# Substitutions in an antibody Fv against a RelE/ParE family toxin

The target is a type II toxin-antitoxin system RelE/ParE family toxin from Caulobacterales: MAPPQVVRSAMARRDLRGLYAWIVDDSGLERAEAVVARIEAALNRLARRPLMGRVRQDYVGHPRSFSVRPWLIVYDPLPDEAGIQVLRILDSRQDIAALMGKKS

The starting antibody Fv is: VH: QLQLQESGPGLVKPSETLTLTCTVSGGSVNTRGYVRVWIRQPPGKGLEWIGHINHGGSAYYNPSLKSRVTVSVDTSKNQFSLKLNSVAATDTALYYCARGRRAYKDLHIDIWGQGTLVTVSS VL: QSALTQPASVSGSPGQSITISCTGTSSDVGRDGGVSWYQQHPGKAPELMIYKTSTRPSGVSDRFSGSKSGNTASLTISGLQAEDEADYYCSSLLEVNLLVFGGGTKLTVL

Here is the predicted structure of the unmutated complex.
């Protein structure tokens, strides 16, 4: 029985590294580690219940989202609910619709 | 409310060090969520970011100037400063101090000083 | 050479709408970060018109709007007026901590 998977896209890995570095610079190492721990816990919870996040019909590809305030996890369930693929980890105070919905 | 005023020499000789000071009034020089910024504009040309210093004290600089520039903060005087070593004629510009609002992946300048012209000439 | 490219000039007649573009030269510039726009009249300091790509500060006319598609941001000025004649600069972070300005666009109102 395989454990639920968390697959991180290249962009999601870059998002996580960037937010960690920014929090270290803004608030210190201990705070940055605490925030990352909360995000990782949420990713593991989503991997166990991939359909728990809200479907975002306003984003290209209609992915799901889950909030770890102020951060927003954007992801797709894996086939057969075997886990999740993390697409982005964004700051909810950004114009996320502009980031996720702008395609021509 | 919050205002920024640049001060320093208007004329500097080549190879000398330029030092400019920004005095903050109507608020604190060191407020969480904000950064202290230096920007310059050569006559008739565009805006060039020089550097900034984050609330926590980390400083960042334009790579083209990094070897010659230092930004610092003096909280007891409610001021921040720019030091540019080994100036040349190409450093002649209008120098602005500014306040930036900093968030994750966003930095914008919400308050500008009036600017002070620095001419580098023999 | 700036990592953000703007047209050198644009022009329009009073009452028209015009758009100024700001295009990143790499996949990281202008893609994920917020874009800000500044207006500068001759002899004056720049003034913030748009931040976070599309948000207007208090006191800025709703004739000014911002948007982004891919790595190109746009500033749109509707109902063009004589006082809109100025230089306009876009700005964004390169990577995490390197602030960049575009080369600037001179707007002429005919």
């Amino acid at each position: 029985m395989a454990p639920p998977q968390v697959v991180r896209s290249a962009m999601a890995r870059r998002d996580l590294r960037g937010l960690y570095a920014w929090i270290v610079d803004d608030s210190g190492l201990e705070r940055a580690e605490a925030v990352v721990a909360r995000i990782e816990a949420a990713l593991n919870r989503l991997a166990r219940r991939p359909l728990m996040g809200r479907v975002r019909q306003d984003y290209v590809g209609h992915p799901r989202s889950f909030s770890v305030r102020p951060w927003l996890i954007v992801y797709d369930p894996l086939p057969d609910e075997a886990g999740i693929q993390v697409l982005r980890i964004l700051d909810s105070r950004q114009d996320i619709a502009a980031l996720m919905g702008k395609k021509s | 409310q919050l205002q920024l005023q640049e001060s320093g020499p208007g004329l500097v000789k080549p190879s000398e060090t330029l030092t400019l000071t920004c005095t903050v009034s109507g608020g604190s020089v060191n407020t969480r969520g904000y950064v202290r910024v230096w920007i310059r504009q050569p006559p008739g040309k565009g805006l060039e970011w020089i550097g900034h210093i984050n609330h926590g004290g980390s400083a960042y600089y334009n790579p083209s100037l990094k070897s010659r520039v230092t930004v610092s903060v003096d909280t007891s005087k409610n001021q921040f400063s720019l030091k540019l070593n080994s100036v040349a004629a190409t450093d002649t510009a209008l120098y602005y101090c500014a306040r930036g609002r900093r968030a994750y992946k966003d930095l914008h300048i919400d308050i500008w000083g009036q600017g002070t012209l620095v001419t580098v000439s023999s | 050479q700036s990592a953000l490219t703007q047209p050198a000039s644009v022009s329009g007649s009073p009452g028209q709408s015009i758009t100024i573009s700001c295009t990143g030269t790499s996949s990281d510039v202008g893609r994920d970060g917020g874009v800000s726009w500044y207006q500068q009249h001759p002899g004056k300091a720049p003034e913030l018109m748009i931040y976070k790509t599309s948000t207007r500060p208090s006191g800025v006319s709703d004739r000014f709007s911002g948007s982004k598609s891919g790595n190109t941001a746009s500033l749109t000025i509707s109902g063009l007026q004589a006082e809109d004649e100025a230089d306009y600069y876009c700005s964004s972070l390169l990577e995490v901590n390197l602030l960049v300005f575009g080369g600037g666009t001179k707007l002429t109102v005919l």

Numbering is sequential along each chain. The site includes a helical stretch of the target from Asp15 to Ser27, with Leu19 and Trp22 midway and the acidic pair Asp25 and Asp26 near its end. Strand residues Trp71, Arg88 and Asp91 and loop residue Gln94 also contribute. All structures and outcomes here come from computational predictions of the interface, not from measurements.

## Light-chain p.Gly34Ile

This substitution is predicted to be neutral. Glycine at this CDR-L1 position has no steady target contact, whereas isoleucine rests against target Gln94. The added contact brings no evident advantage, so the start remains the running best.

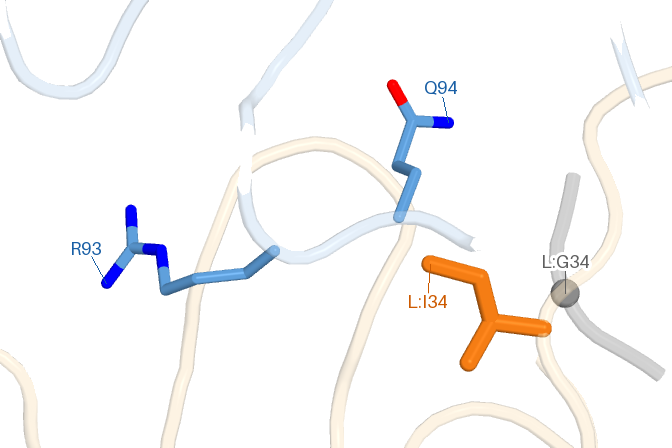
Light-chain p.Gly34Ile is shown with the old residue in gray, the new in orange, and target Arg93 and Gln94 in blue. In every panel, a dashed line is a polar contact in that particular model; the discussion ignores those that don't recur across predictions.

## Light-chain p.Ser54Lys

Computed binding holds level. In CDR-L2, lysine forms a salt bridge with target Asp95, where serine has no lasting partner. The cost of stripping water from both charges may offset their attraction, and the substitution is not kept.

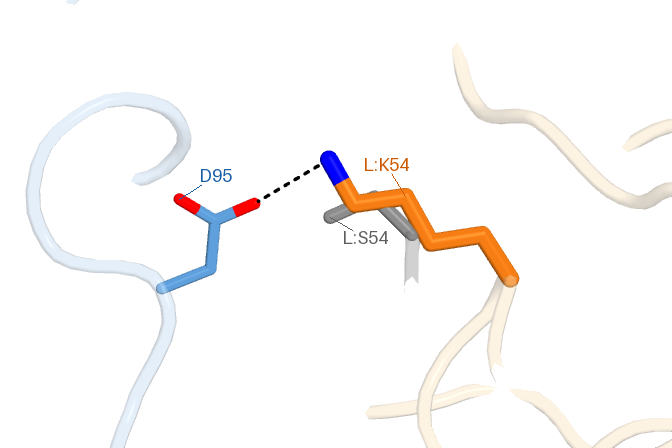
Light-chain p.Ser54Lys is shown with target Asp95.

## Heavy-chain p.Ala103Gly + p.Lys105Tyr

This CDR-H3 pair is predicted to be deleterious. Ala103 only grazes target Trp22, as Lys105 does target Gln94, yet the variant cannot be placed confidently on the target. Glycine may loosen the loop and tyrosine removes a positive charge, but their effects cannot be separated here.

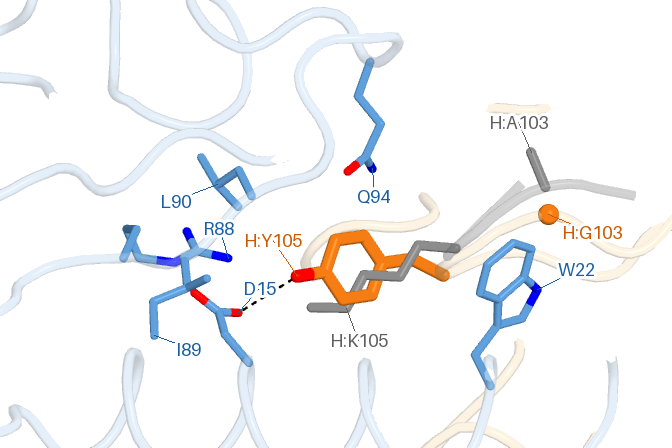
Heavy-chain p.Ala103Gly + p.Lys105Tyr is shown with target Asp15, Trp22, Arg88 and Gln94.

## Heavy-chain p.Lys105Ser

Computed binding goes down with this single substitution. No reliable binding geometry emerges, and lysine's faint contact with target Gln94 does little to explain the loss. Its charge or its reach may matter, since serine has neither.

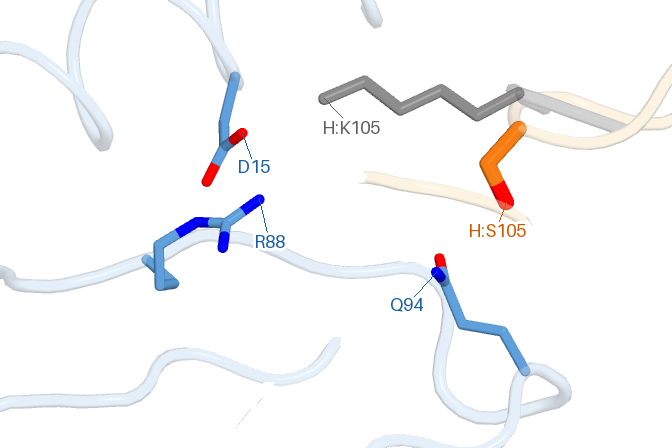
Heavy-chain p.Lys105Ser appears with target Asp15, Arg88 and Gln94.

## Heavy-chain p.Tyr104Lys + light-chain p.Asp28Glu

Together these are predicted to be deleterious. Heavy-chain Tyr104 in CDR-H3 lies against target Gly18, Leu19, Trp22, Trp71 and Asp91 and hydrogen-bonds to the Leu19 backbone. Light-chain Asp28 in CDR-L1 has no steady contact.

The variant's placement is uncertain. A charged lysine plausibly suits this largely nonpolar patch less than an aromatic ring does, though either substitution could contribute.

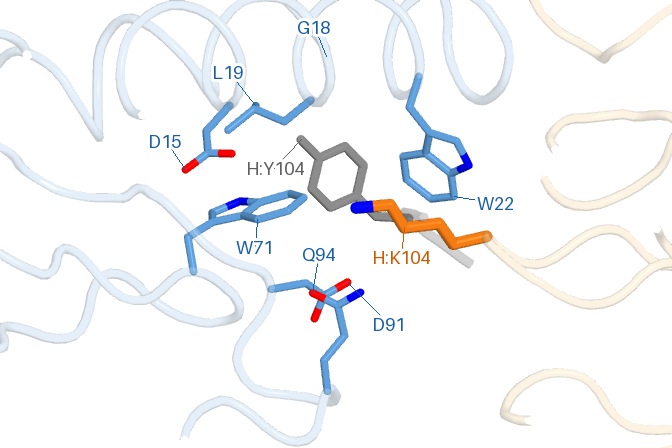
Heavy-chain p.Tyr104Lys is shown among target Gly18, Leu19, Trp22, Trp71 and Asp91.

## Light-chain p.Asp32Glu + p.Lys52Glu

With this pair, computed binding goes down. Asp32 in CDR-L1 forms a salt bridge with target Arg88 and a backbone hydrogen bond to target Gln94, while sitting near the like-charged target Asp15. Lys52 in CDR-L2 brushes target Arg93 and Asp95.

The new contacts cannot be modelled with confidence. A longer acid might fit poorly beside Arg88, or the charge reversal might repel Asp95. The start is still the running best.

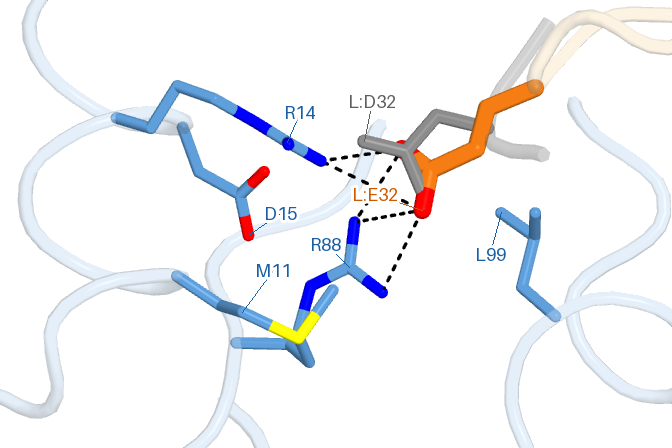
Light-chain p.Asp32Glu appears with target Arg14, Asp15, Arg88 and Leu99.

## Heavy-chain p.Tyr60His + light-chain p.Gly33Leu

This variant is predicted to be beneficial and becomes the running best. Histidine in CDR-H2 hydrogen-bonds to target Asp25, as tyrosine does, while neither glycine nor leucine at the CDR-L1 position steadily touches the target. The smaller histidine may sit more comfortably beside the acid, but the contacts do not explain the gain or assign it to either substitution.

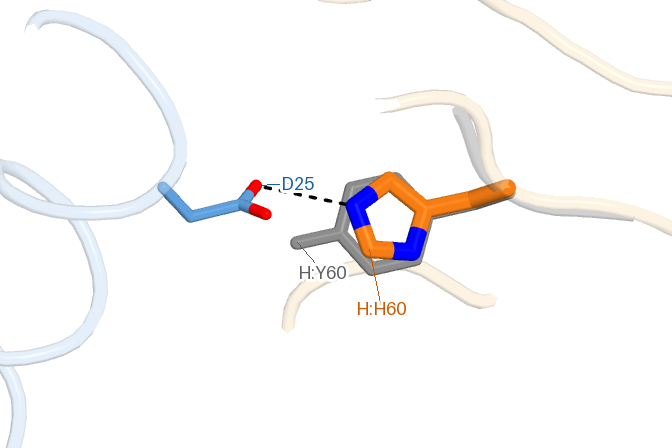
Heavy-chain p.Tyr60His is shown with target Asp25, the old binder laid onto the new pose.

## Heavy-chain p.Asn54Asp

Computed binding goes down sharply. Asn54 in CDR-H2 hydrogen-bonds to target Asp25, and the aspartate variant has no dependable placement. Aspartate is nearly the same size as asparagine, so the likely cause is chemical: a hydrogen-bond donor becomes a negative charge facing an acidic patch.

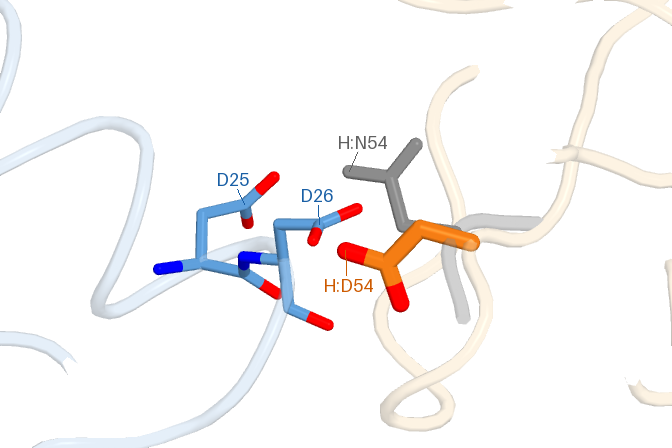
Heavy-chain p.Asn54Asp is laid onto the earlier design's pose, beside target Asp25 and Asp26.

## Heavy-chain p.Gly56Arg

Computed binding goes up by a large margin, and arginine joins the running best. Glycine in CDR-H2 makes a backbone-to-backbone hydrogen bond with target Asp26. Arginine instead hydrogen-bonds to the target Asp25 backbone and lies along Asp26 and Ser27.

Its neighbours change too. Heavy-chain Arg32 gains a salt bridge with target Asp26 and is no longer close to target Arg31, while heavy-chain His55 packs against Asp26 and bonds to its backbone. Heavy-chain Ser58 loses its bond to the Asp25 backbone, and heavy-chain Ala103 leaves target Arg93. The benefit probably reflects this wider rearrangement, along with added positive charge near the acids.

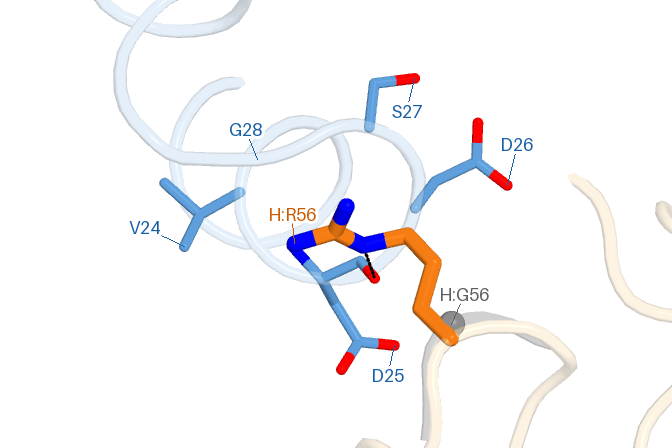
Heavy-chain p.Gly56Arg is shown with target Val24 through Gly28, the old binder laid onto the new pose.

## Heavy-chain p.Tyr104Ile

The substitution is predicted to be deleterious. Isoleucine still touches target Leu19, Trp22, Trp71 and Asp91, and trades Gly18 for Gln94. Hydrophobicity alone therefore seems insufficient, and a broad, flat ring may fit between the tryptophans and the helix better than a branched chain.

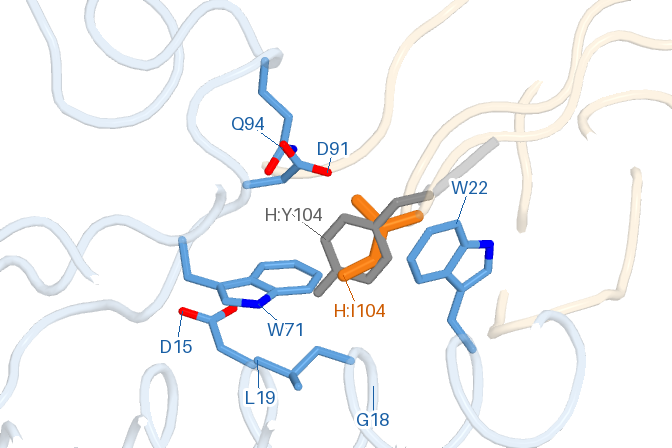
Heavy-chain p.Tyr104Ile appears among target Gly18, Leu19, Trp22, Trp71, Asp91 and Gln94.

## Heavy-chain p.Arg102Tyr + light-chain p.Asn97Arg

Computed binding goes down for the pair. Tyrosine in CDR-H3 packs against target Trp22, as the arginine it replaces does. In CDR-L3, asparagine skims target Asp25, and its replacement only skims Ala21 and Asp25. Heavy-chain Tyr104 even gains a hydrogen bond to the target Asp15 backbone, so the contacts leave the decline unexplained.

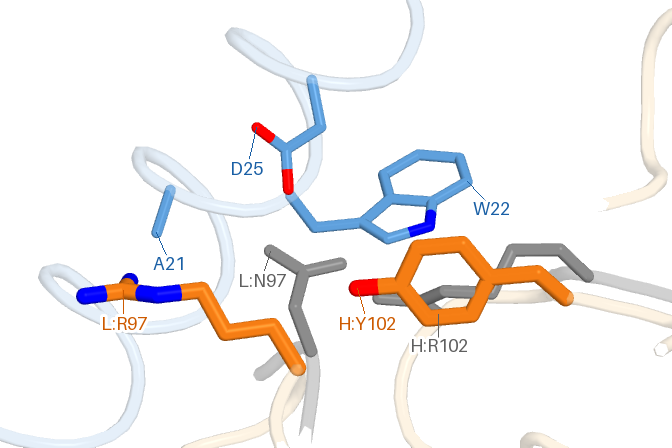
Heavy-chain p.Arg102Tyr + light-chain p.Asn97Arg is shown with target Ala21, Trp22 and Asp25.

## Heavy-chain p.Arg102Pro

Proline here is predicted to be strongly deleterious. The position loses its packing against target Trp22. Heavy-chain Arg32 also loses its links to target Asp26 and Ser27, and heavy-chain His55 its bond to the Asp26 backbone.

A new hydrogen bond from heavy-chain Tyr104 to the target Asp15 backbone and a salt bridge from light-chain Asp28 to target Arg14 do not compensate. Proline's rigid backbone may reshape CDR-H3 and shift how the other loops meet the target.

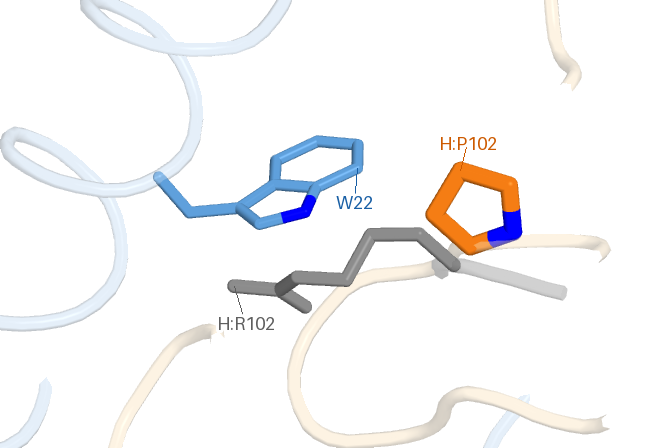
Heavy-chain p.Arg102Pro appears beside target Trp22.

## Light-chain p.Gly30Leu

Computed binding goes up, and leucine is carried into the running best. Neither residue at this CDR-L1 position holds a target contact, but light-chain Asn97 gains a hydrogen bond to target Asp25. The effect is presumably indirect, perhaps through a less flexible loop.

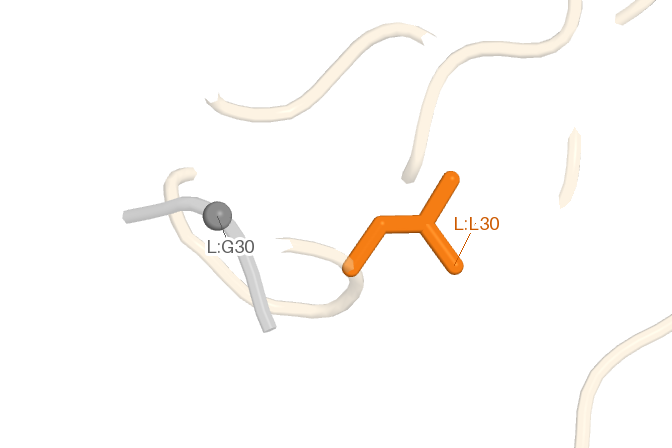
Light-chain p.Gly30Leu is shown with the old binder laid onto the new pose and no target residue near enough to draw.

## Heavy-chain p.Asn30Ile

This CDR-H1 substitution is predicted to be neutral and is not kept. Neither asparagine nor isoleucine steadily engages the target, which may be why the change in polarity is tolerated.

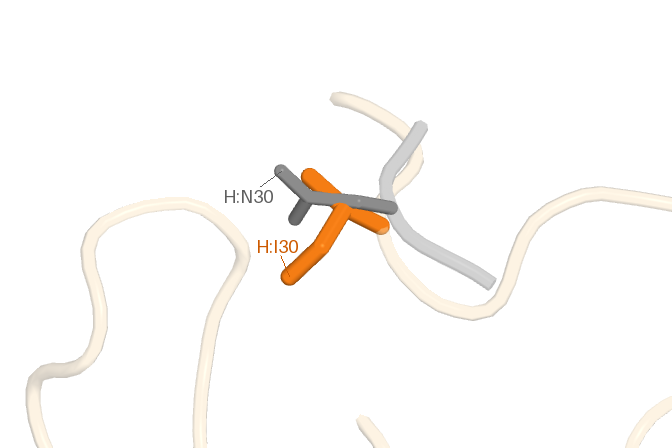
Heavy-chain p.Asn30Ile is shown with no target residue close enough to draw.

## Light-chain p.Leu33Gly

Restoring glycine leaves computed binding about the same, so the running best keeps leucine. Neither residue has a steady target contact, although heavy-chain Tyr104 now also touches target Gln94. This points to heavy-chain His60 as the source of the earlier paired gain, with the caveat that the surrounding design has since changed.

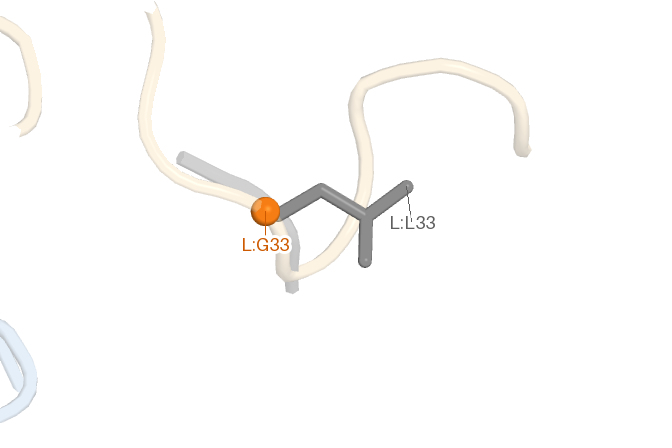
Light-chain p.Leu33Gly appears with no target residue in drawing range.

## Heavy-chain p.Lys105Arg

The exchange is predicted to be neutral, and lysine stays. In the running best, Lys105 forms a salt bridge with target Asp15 while lying near the like-charged target Arg88, and arginine does the same. Given the losses with the serine and tyrosine variants, a long, positive side chain appears to be what counts.

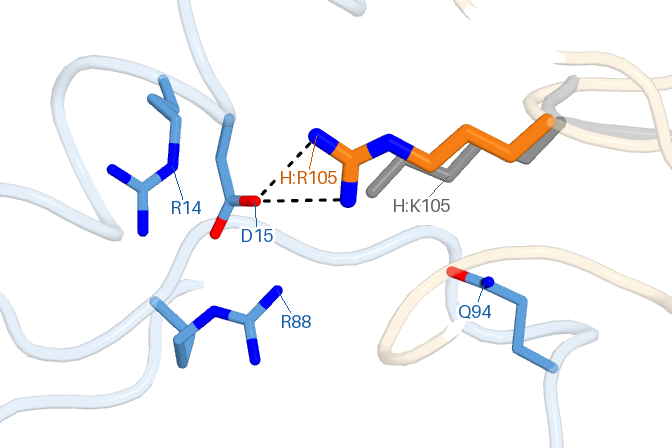
Heavy-chain p.Lys105Arg is shown with target Arg14, Asp15, Arg88 and Gln94.

## The resulting design

The overall best carries heavy-chain p.Gly56Arg + p.Tyr60His and light-chain p.Gly30Leu + p.Gly33Leu. Its computed binding is far better than the start's, and its interface is predicted with moderate confidence.

Its sequence is: VH: QLQLQESGPGLVKPSETLTLTCTVSGGSVNTRGYVRVWIRQPPGKGLEWIGHINHRGSAHYNPSLKSRVTVSVDTSKNQFSLKLNSVAATDTALYYCARGRRAYKDLHIDIWGQGTLVTVSS VL: QSALTQPASVSGSPGQSITISCTGTSSDVLRDLGVSWYQQHPGKAPELMIYKTSTRPSGVSDRFSGSKSGNTASLTISGLQAEDEADYYCSSLLEVNLLVFGGGTKLTVL

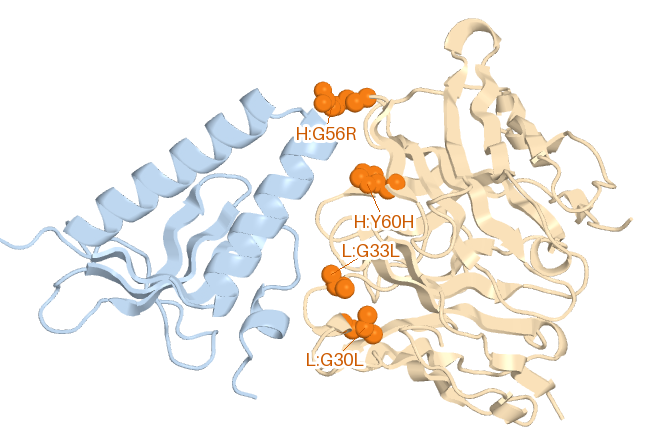
The whole complex shows the target in pale blue and the binder in pale orange, with side chains that differ from the start as orange spheres.

## What this target wants from a binder

Around target Asp25, Asp26 and Ser27, the predictions favor hydrogen-bond donors and positive charge. Heavy-chain Arg32, Asn54, His55, Arg56, Ser58 and His60 supply these, along with light-chain Asn97.

At the nonpolar patch of target Leu19, Trp22 and Trp71, they favor an aromatic ring at heavy-chain 104, with heavy-chain Arg102 lying against Trp22. Nearby, a long basic side chain at heavy-chain 105 pairs with target Asp15, and light-chain Asp32 pairs with target Arg88. Away from direct contact, leucine is preferred to glycine at light-chain 30.

The predictions argue most strongly against an acid at heavy-chain 54 and proline at heavy-chain 102, and also against giving up the ring at 104 or the charge at 105. Extra peripheral contacts with target Gln94 or Asp95 are not enough on their own to raise computed binding.